# A nanobody against a glycine loop of a YybH family protein

The most distinctive residue of the site was a glycine, which left a loop's backbone open to close approach. The target was a YybH family protein from *Sphingorhabdus* sp., and the binder was a nanobody. All structures were modelled, so every binding effect here is a prediction, not a measurement.

Target: MVAYRLEATVSKEVEAGLRTYRKREREAYNASDLRMVDNFCSDVILASHGLPTMNGHEEIRAFFKKLWVEHRAAMEEVVDETVYEAGDLLIITGRFRLKITVKASGEVTYDNGRMLVVLKRNAVGDYELFREAALDNPAS

Starting nanobody: EVQLVESGGGLVQAGESLRLSCAASGSTSSIKQMGWYRQPPGKQREGVAAIYLGSVIDYAESVKGRFAISKANAKNTVYLQMNSLRPEDTAVYYCKVVRASRDYWGQGTQVTVSS

Co-folded model of the target and the binder:
Amino acid sequence: MVAYRLEATVSKEVEAGLRTYRKREREAYNASDLRMVDNFCSDVILASHGLPTMNGHEEIRAFFKKLWVEHRAAMEEVVDETVYEAGDLLIITGRFRLKITVKASGEVTYDNGRMLVVLKRNAVGDYELFREAALDNPAS
Amino acid sequence: EVQLVESGGGLVQAGESLRLSCAASGSTSSIKQMGWYRQPPGKQREGVAAIYLGSVIDYAESVKGRFAISKANAKNTVYLQMNSLRPEDTAVYYCKVVRASRDYWGQGTQVTVSS
Repeated sequence: MVAYRLEATVSKEVEAGLRTYRKREREAYNASDLRMVDNFCSDVILASHGLPTMNGHEEIRAFFKKLWVEHRAAMEEVVDETVYEAGDLLIITGRFRLKITVKASGEVTYDNGRMLVVLKRNAVGDYELFREAALDNPAS
Repeated sequence: EVQLVESGGGLVQAGESLRLSCAASGSTSSIKQMGWYRQPPGKQREGVAAIYLGSVIDYAESVKGRFAISKANAKNTVYLQMNSLRPEDTAVYYCKVVRASRDYWGQGTQVTVSS
């Protein structure tokens, strides 16, 4: 079953675009596919508590290339809780659960967090990641 | 909660080595970062080395090539091997763990490098 839920009301066009973006994100991430950056703006910024801030495709690719040598990771749950439309931007708040497996030992850990995500509609009408801040979820 | 136990600090001569260790215990699943910070006398705390998600290693430029961070398999213990120590490496060294929305810090261990 789909691990993605949308808890906000948006237009049909925005919902379809958002679902397309989230499907591509999940598929690339779960496959450890470095082409995940093709879904990001060229000037994307990722900021996660406890991780280095990454600017642009090359920094993101380099970080995940290192990560995926020793780990498998999967998006088990992504929930978009609010969506605000601002021109060609979607400003999203939500939560996520990532399953991270150490390849050598099979040890599993979970990263549960909250996020602020900005998607930007490109010239062909697809959404791309522009900004993401990921915060830890206090106590679960 | 996470409990951190640091060891390995001390007084050494320039050019010598020290090895710091930090063991994390308690609720240690989902550790996002394990690393070392230091606070030189009269200065702000600065990052030294970190392991992200158990495998991605980063170093401050000033220690690159001299210090090595490592993690013990099957343990939540991180080590900092400090080689070719210099007087400017003198600082209180702190272990840091990031887990489940929280930063956890050790008590700090003094490293003093005399010329």

Numbering ran sequentially along each chain, without an antibody scheme. The glycine, target G50, sat in the H49–P52 loop, near a helix bearing F63 and L67 and a strand bearing D111. Each design was built on and compared with the reference, the best design so far.

## The glycine loop and its surroundings

Y52Q/L53F, in CDR2, was predicted to make the nanobody a poorer binder than the starting reference. Y52 had rested on target G50, L51 and P52, and L53 on target L51, F63 and L67. The variant had no reliable pose, so its contacts were unknown.

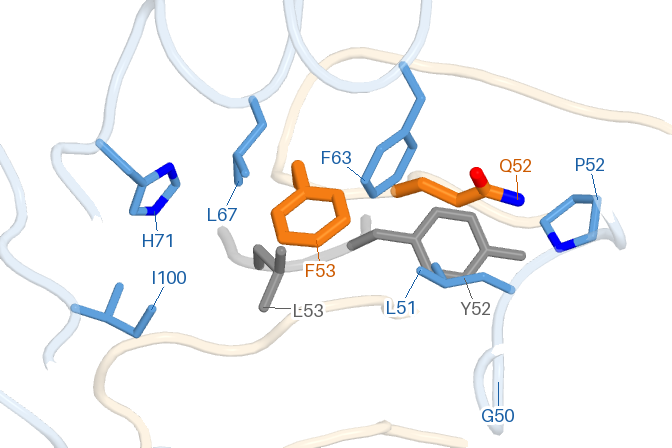
Y52Q/L53F near target G50, L51, P52 and F63, with old side chains gray, new ones orange and target residues blue. Dashes in these pictures mark polar contacts in a single prediction; the text follows the consensus of the predictions, so the two can differ.

With V98Q/A100K, in CDR3, predicted binding went down. V98 had lain against target G50, while A100 only grazed target D136. No dependable pose emerged, but a longer, polar glutamine may have fitted poorly over the glycine.

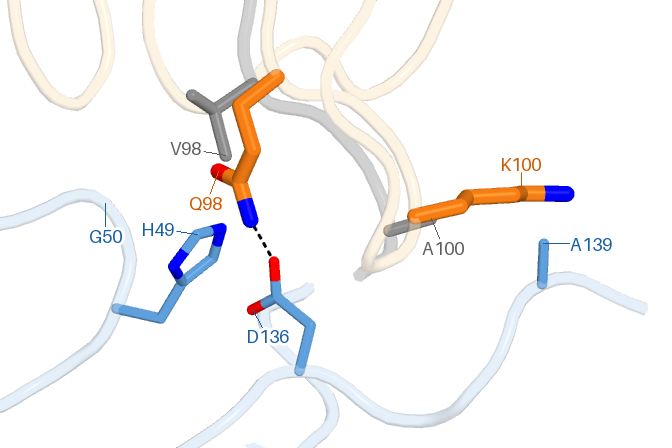
V98Q/A100K beside target H49, G50 and D136.

Had S30N/Y52K been made, binding would have been expected to suffer. S30 had only brushed target T109 and Y110, so I suspected the exchange of a loop-covering ring for a flexible, charged lysine. The complex was too uncertain to confirm that.

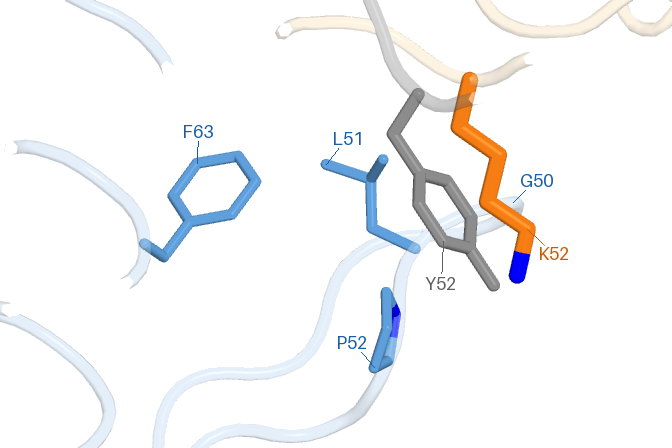
Y52K with target G50, L51, P52 and F63.

Applied to the reference, Y52N/L53F disfavored predicted binding and left the pose unresolved. Again a polar residue had replaced the ring on target G50–P52, suggesting a need for broad, nonpolar cover, although position 52 had not been changed alone.

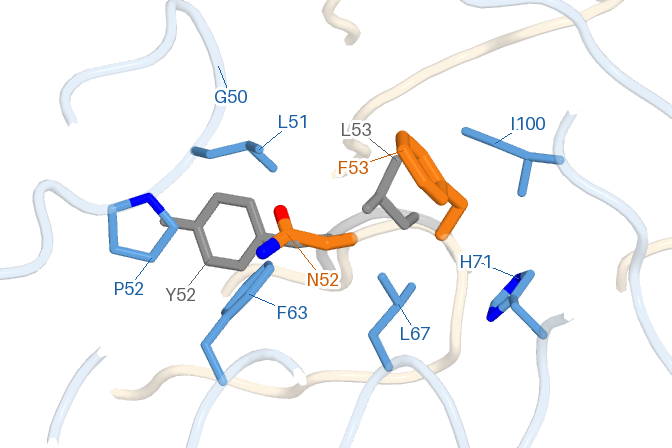
Y52N/L53F laid onto the earlier pose, near target G50, L51, F63 and L67.

In terms of modelled binding, K32V/G54S left the binder inferior to the reference. K32, in CDR1, had formed salt bridges with target D111 and D136 and a hydrogen bond to the target H49 backbone. G54 had scarcely reached target E70. Valine could not keep those bonds, and serine might have strained the CDR2 turn, but no trustworthy pose separated these possibilities.

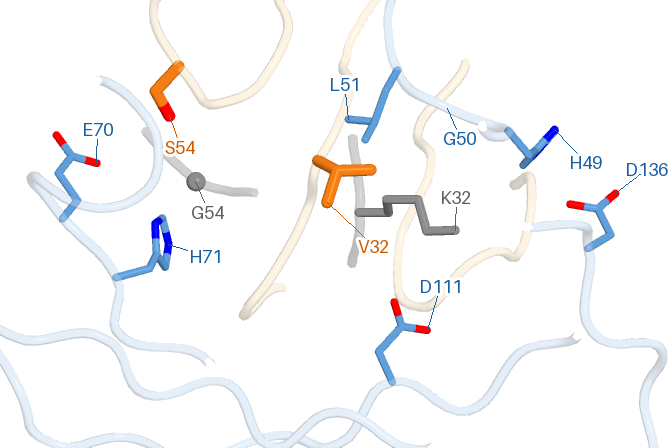
K32V/G54S with target H49, E70, D111 and D136.

With Y52F/A100R, computed binding went up, and this design became the reference. F52 kept the packing on target G50, L51 and P52, so the hydroxyl appeared dispensable. R100 leaned on target D136, which alanine had hardly reached, bringing positive charge to an acidic patch. Either mutation could have supplied the gain.

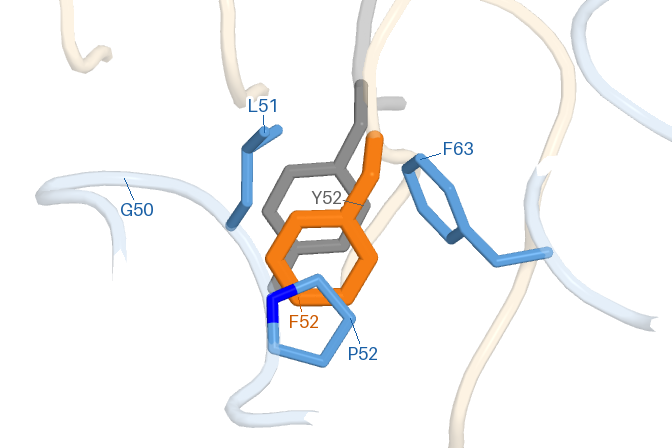
Y52F against target G50, L51, P52 and F63.

## Between the glycine loop and the strands

S29D/S101Y was predicted to improve binding, and both mutations were carried forward. Position 29 had no persistent contact before or after. S101 had hydrogen-bonded to the target D136 backbone, whereas Y101 spread across target H49, G113 and A134–D136 and hydrogen-bonded to target D111. That wider coverage plausibly helped. Binder K32 and S55 also gained hydrogen bonds to target S48 and H71, respectively.

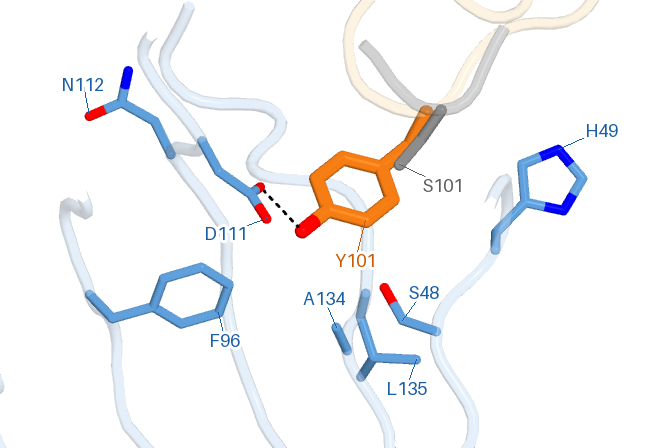
S101Y among target H49, D111, A134 and L135.

Applied to this reference, F52N/Y101N strongly disfavored predicted binding. It removed the ring on target G50–P52 and F63 together with the ring beside the strands, and no credible pose remained. Asparagine was probably too small and polar at 52, though the effect at 101 could not be separated.

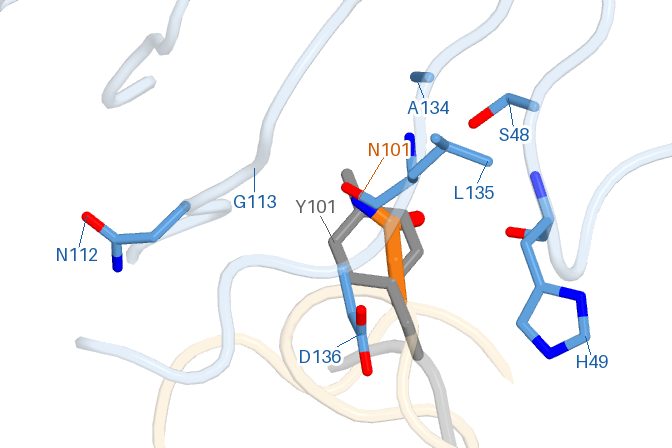
Y101N near target H49, G113, A134 and L135.

V98L alone was predicted to make the binder far inferior to the reference. Valine had sat directly on target G50, and the leucine variant could not be placed reliably. Since both are hydrophobic, I inferred a constraint of shape, with little room for a longer side chain.

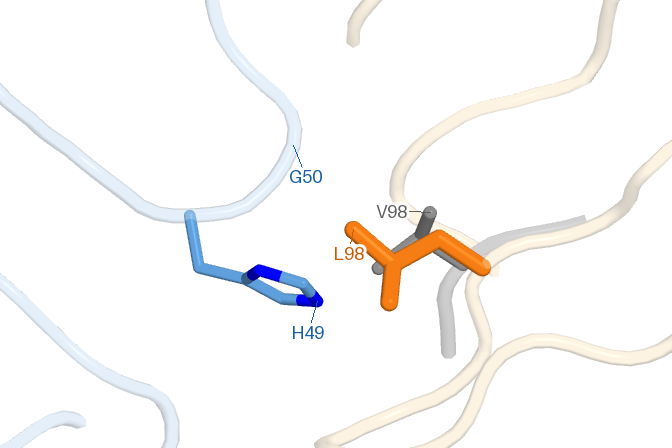
V98L beside target H49 and G50.

## From the helix to the D111 strand

With K32V/L53Y, predicted binding rose sharply, giving a new reference. V32 kept contact with target L51 but gave up lysine's hydrogen bonds and its salt bridge to target D111. Y53 preserved leucine's packing on target L51, F63 and L67, reached target I100, and hydrogen-bonded to target D111. Binder S30 gained backbone pairing with target Y110 and a hydrogen bond to target N112, against which binder R100 also settled.

K32V had fared poorly alongside G54S, so its partner or background mattered. Perhaps the shorter valine made room for tyrosine to take over at target D111.

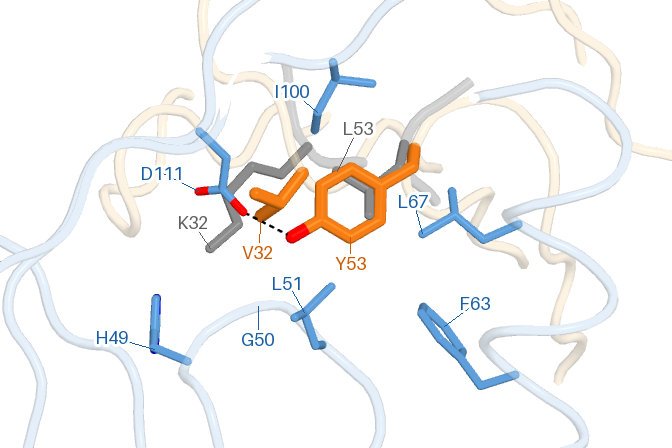
K32V/L53Y with target L51, F63, L67, I100 and D111.

Had S30T/Y53W been made, binding would have been expected to suffer severely. No convincing pose was found. Tryptophan was bulkier than Y53 and lacked its hydroxyl for target D111, while threonine added a branch where S30 met target Y110 and N112. Either might have disturbed the fit.

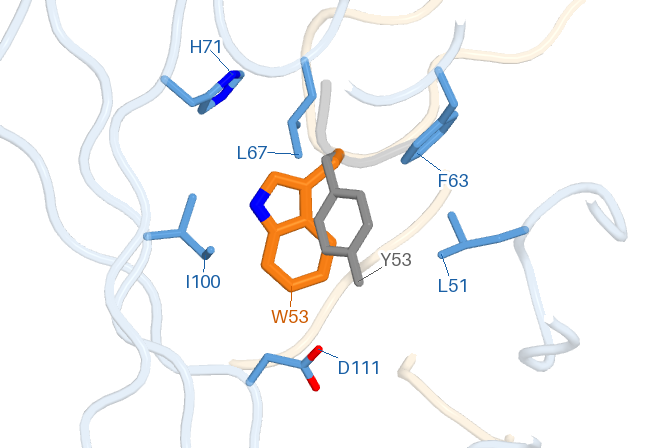
Y53W among target L51, L67, I100 and D111.

S30Y/Y101I weighed heavily against predicted binding. It put a large ring where serine had paired with the target strand, and removed the tyrosine that lay on target H49, F96 and A134 and bonded to D111. Crowding at 30 seemed plausible, but the new arrangement was undetermined.

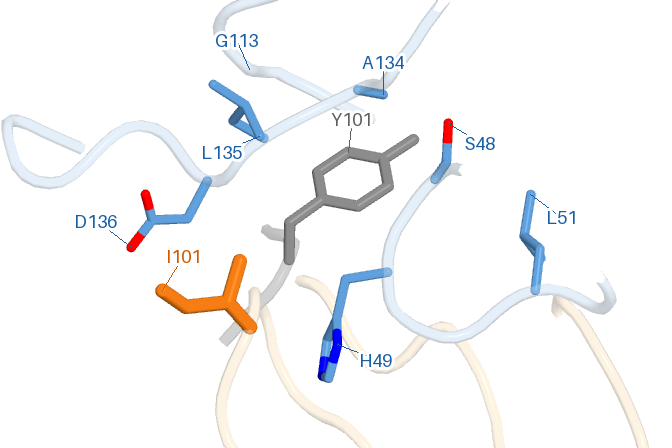
Y101I near target H49, G113, A134 and L135.

In terms of computed binding, Y101D alone made the binder superior to the reference, and it was kept. Aspartate abandoned tyrosine's broad packing and its bond to target D111, merely skimming target N137, P138 and S140. Meanwhile binder R100 formed a salt bridge with target D111, R99 bonded to the target S140 backbone, and V32 reached target G50. S30 lost some hydrogen bonding to the strand, and Y53 lost contact with target F63.

The aspartate's own contacts did not explain the gain. Removing the ring may have opened target D111 to R100, which would also mean that losing Y101 need not have caused the earlier setbacks.

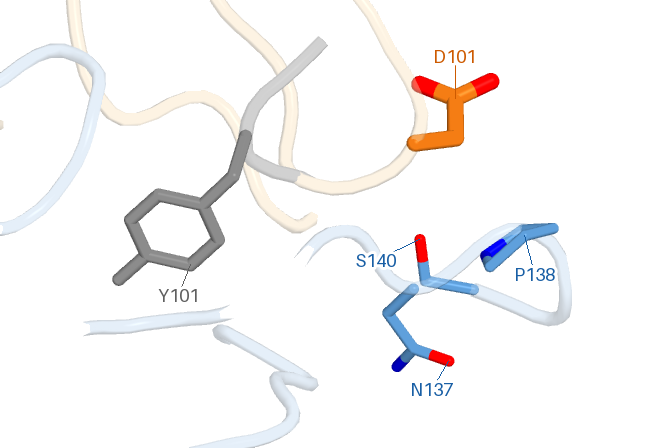
Y101D near target N137, P138 and S140, with the old binder laid onto the new pose.

## Backbone contacts and the rim

With Q33L/G54S, computed binding fell steeply, and the pose became uncertain. Q33 had hydrogen-bonded to the target G50 backbone, which a leucine side chain could not do. G54 had only grazed target E70 and H71, but its backbone flexibility may have mattered too.

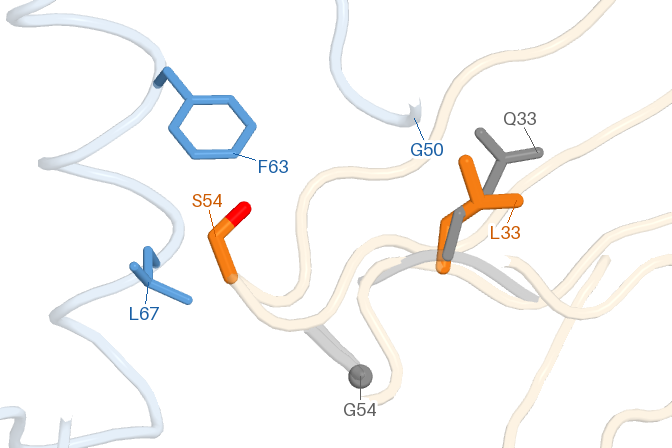
Q33L/G54S laid onto the earlier pose, with target G50, F63 and L67.

S30K/D103Y was predicted to weaken binding greatly. S30 had held the backbone of target Y110 and N112, and D103 had both touched and hydrogen-bonded to target H49. Larger residues may have crowded either spot, though there was no reliable complex to inspect.

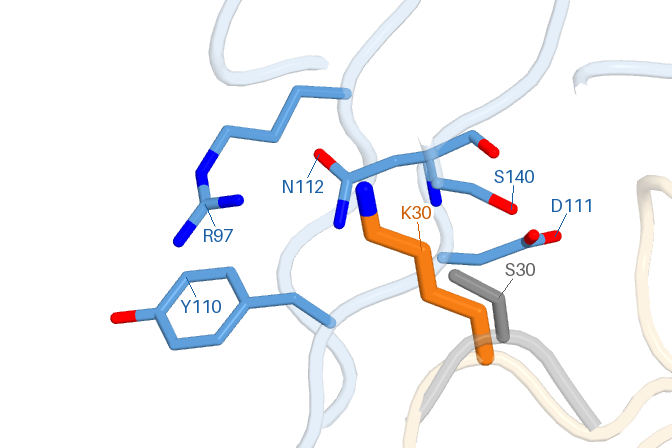
S30K laid onto the earlier pose, beside target Y110, D111 and N112.

Applied to the reference, S30Y/V56F strongly disfavored modelled binding and gave no settled pose. V56 had nestled against target F63, K66 and L67, where phenylalanine may have been too large. Tyrosine at 30 could equally have disrupted the pairing with target Y110.

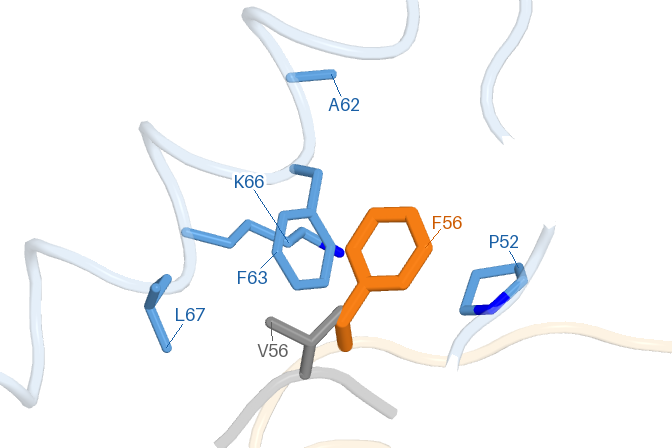
V56F against target F63, K66 and L67.

Y53F/R99E was predicted to make a far poorer binder than the reference. F53 still lay on target L51, L67 and I100 but lost the hydrogen bond to target D111, and E99 lost arginine's bond to target S140. The pose shifted: S30 traded its backbone pairing for other contacts with target T109 and Y110, V32 met target D111, and Q33 released target G50. Both the missing hydroxyl and the charge reversal near an acidic surface were plausible causes.

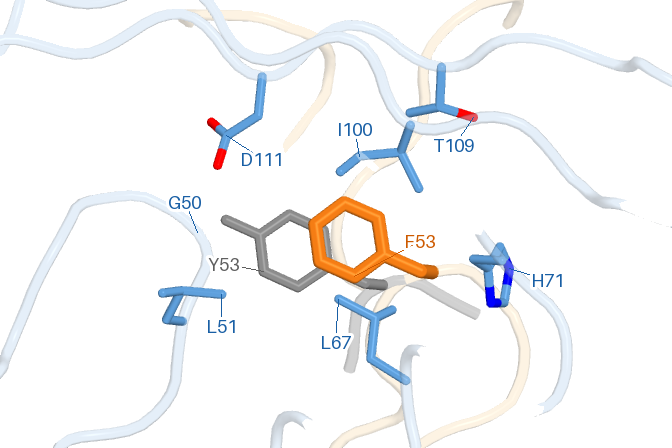
Y53F with target L51, L67, I100 and D111.

## The whole interface

The best design was the one that introduced Y101D, carrying S29D/K32V/Y52F/L53Y/A100R/S101D relative to the start. It was predicted to bind far better than the starting nanobody, through a confidently modelled interface in which D29 also hydrogen-bonded to target N112.

Final nanobody: EVQLVESGGGLVQAGESLRLSCAASGSTDSIVQMGWYRQPPGKQREGVAAIFYGSVIDYAESVKGRFAISKANAKNTVYLQMNSLRPEDTAVYYCKVVRRDRDYWGQGTQVTVSS

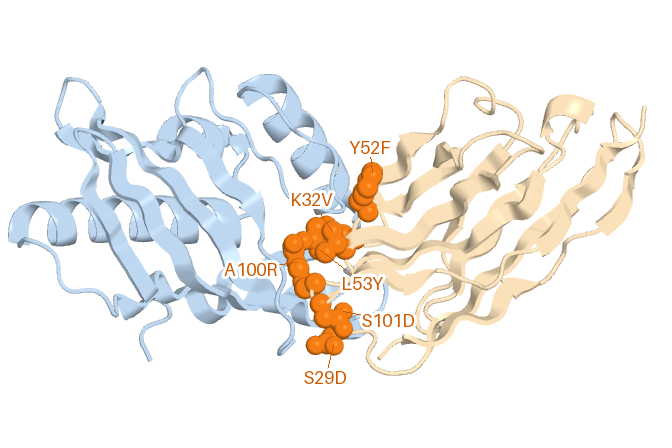
The final complex, with the target pale blue, the binder pale orange and side chains that differ from the start as orange spheres.

The predictions favored a binder that covered the target's glycine loop with an aromatic ring at 52 and compact valines at 32 and 98, edged by hydrogen bonds from Q33 and D103. They favored tyrosine at 53, spanning the hydrophobic patch and target D111, with V56 on the helix and a small serine at 30 against the strand. In CDR3, the preferred combination was arginine at 99 and 100, reaching target S140 and D111, beside aspartate at 101.

They disfavored leucine at 98 and, on the evidence of paired mutations only, polar replacements for the ring at 52, larger residues at 30 or 56, serine at 54, and exchanging Y53 for phenylalanine or tryptophan.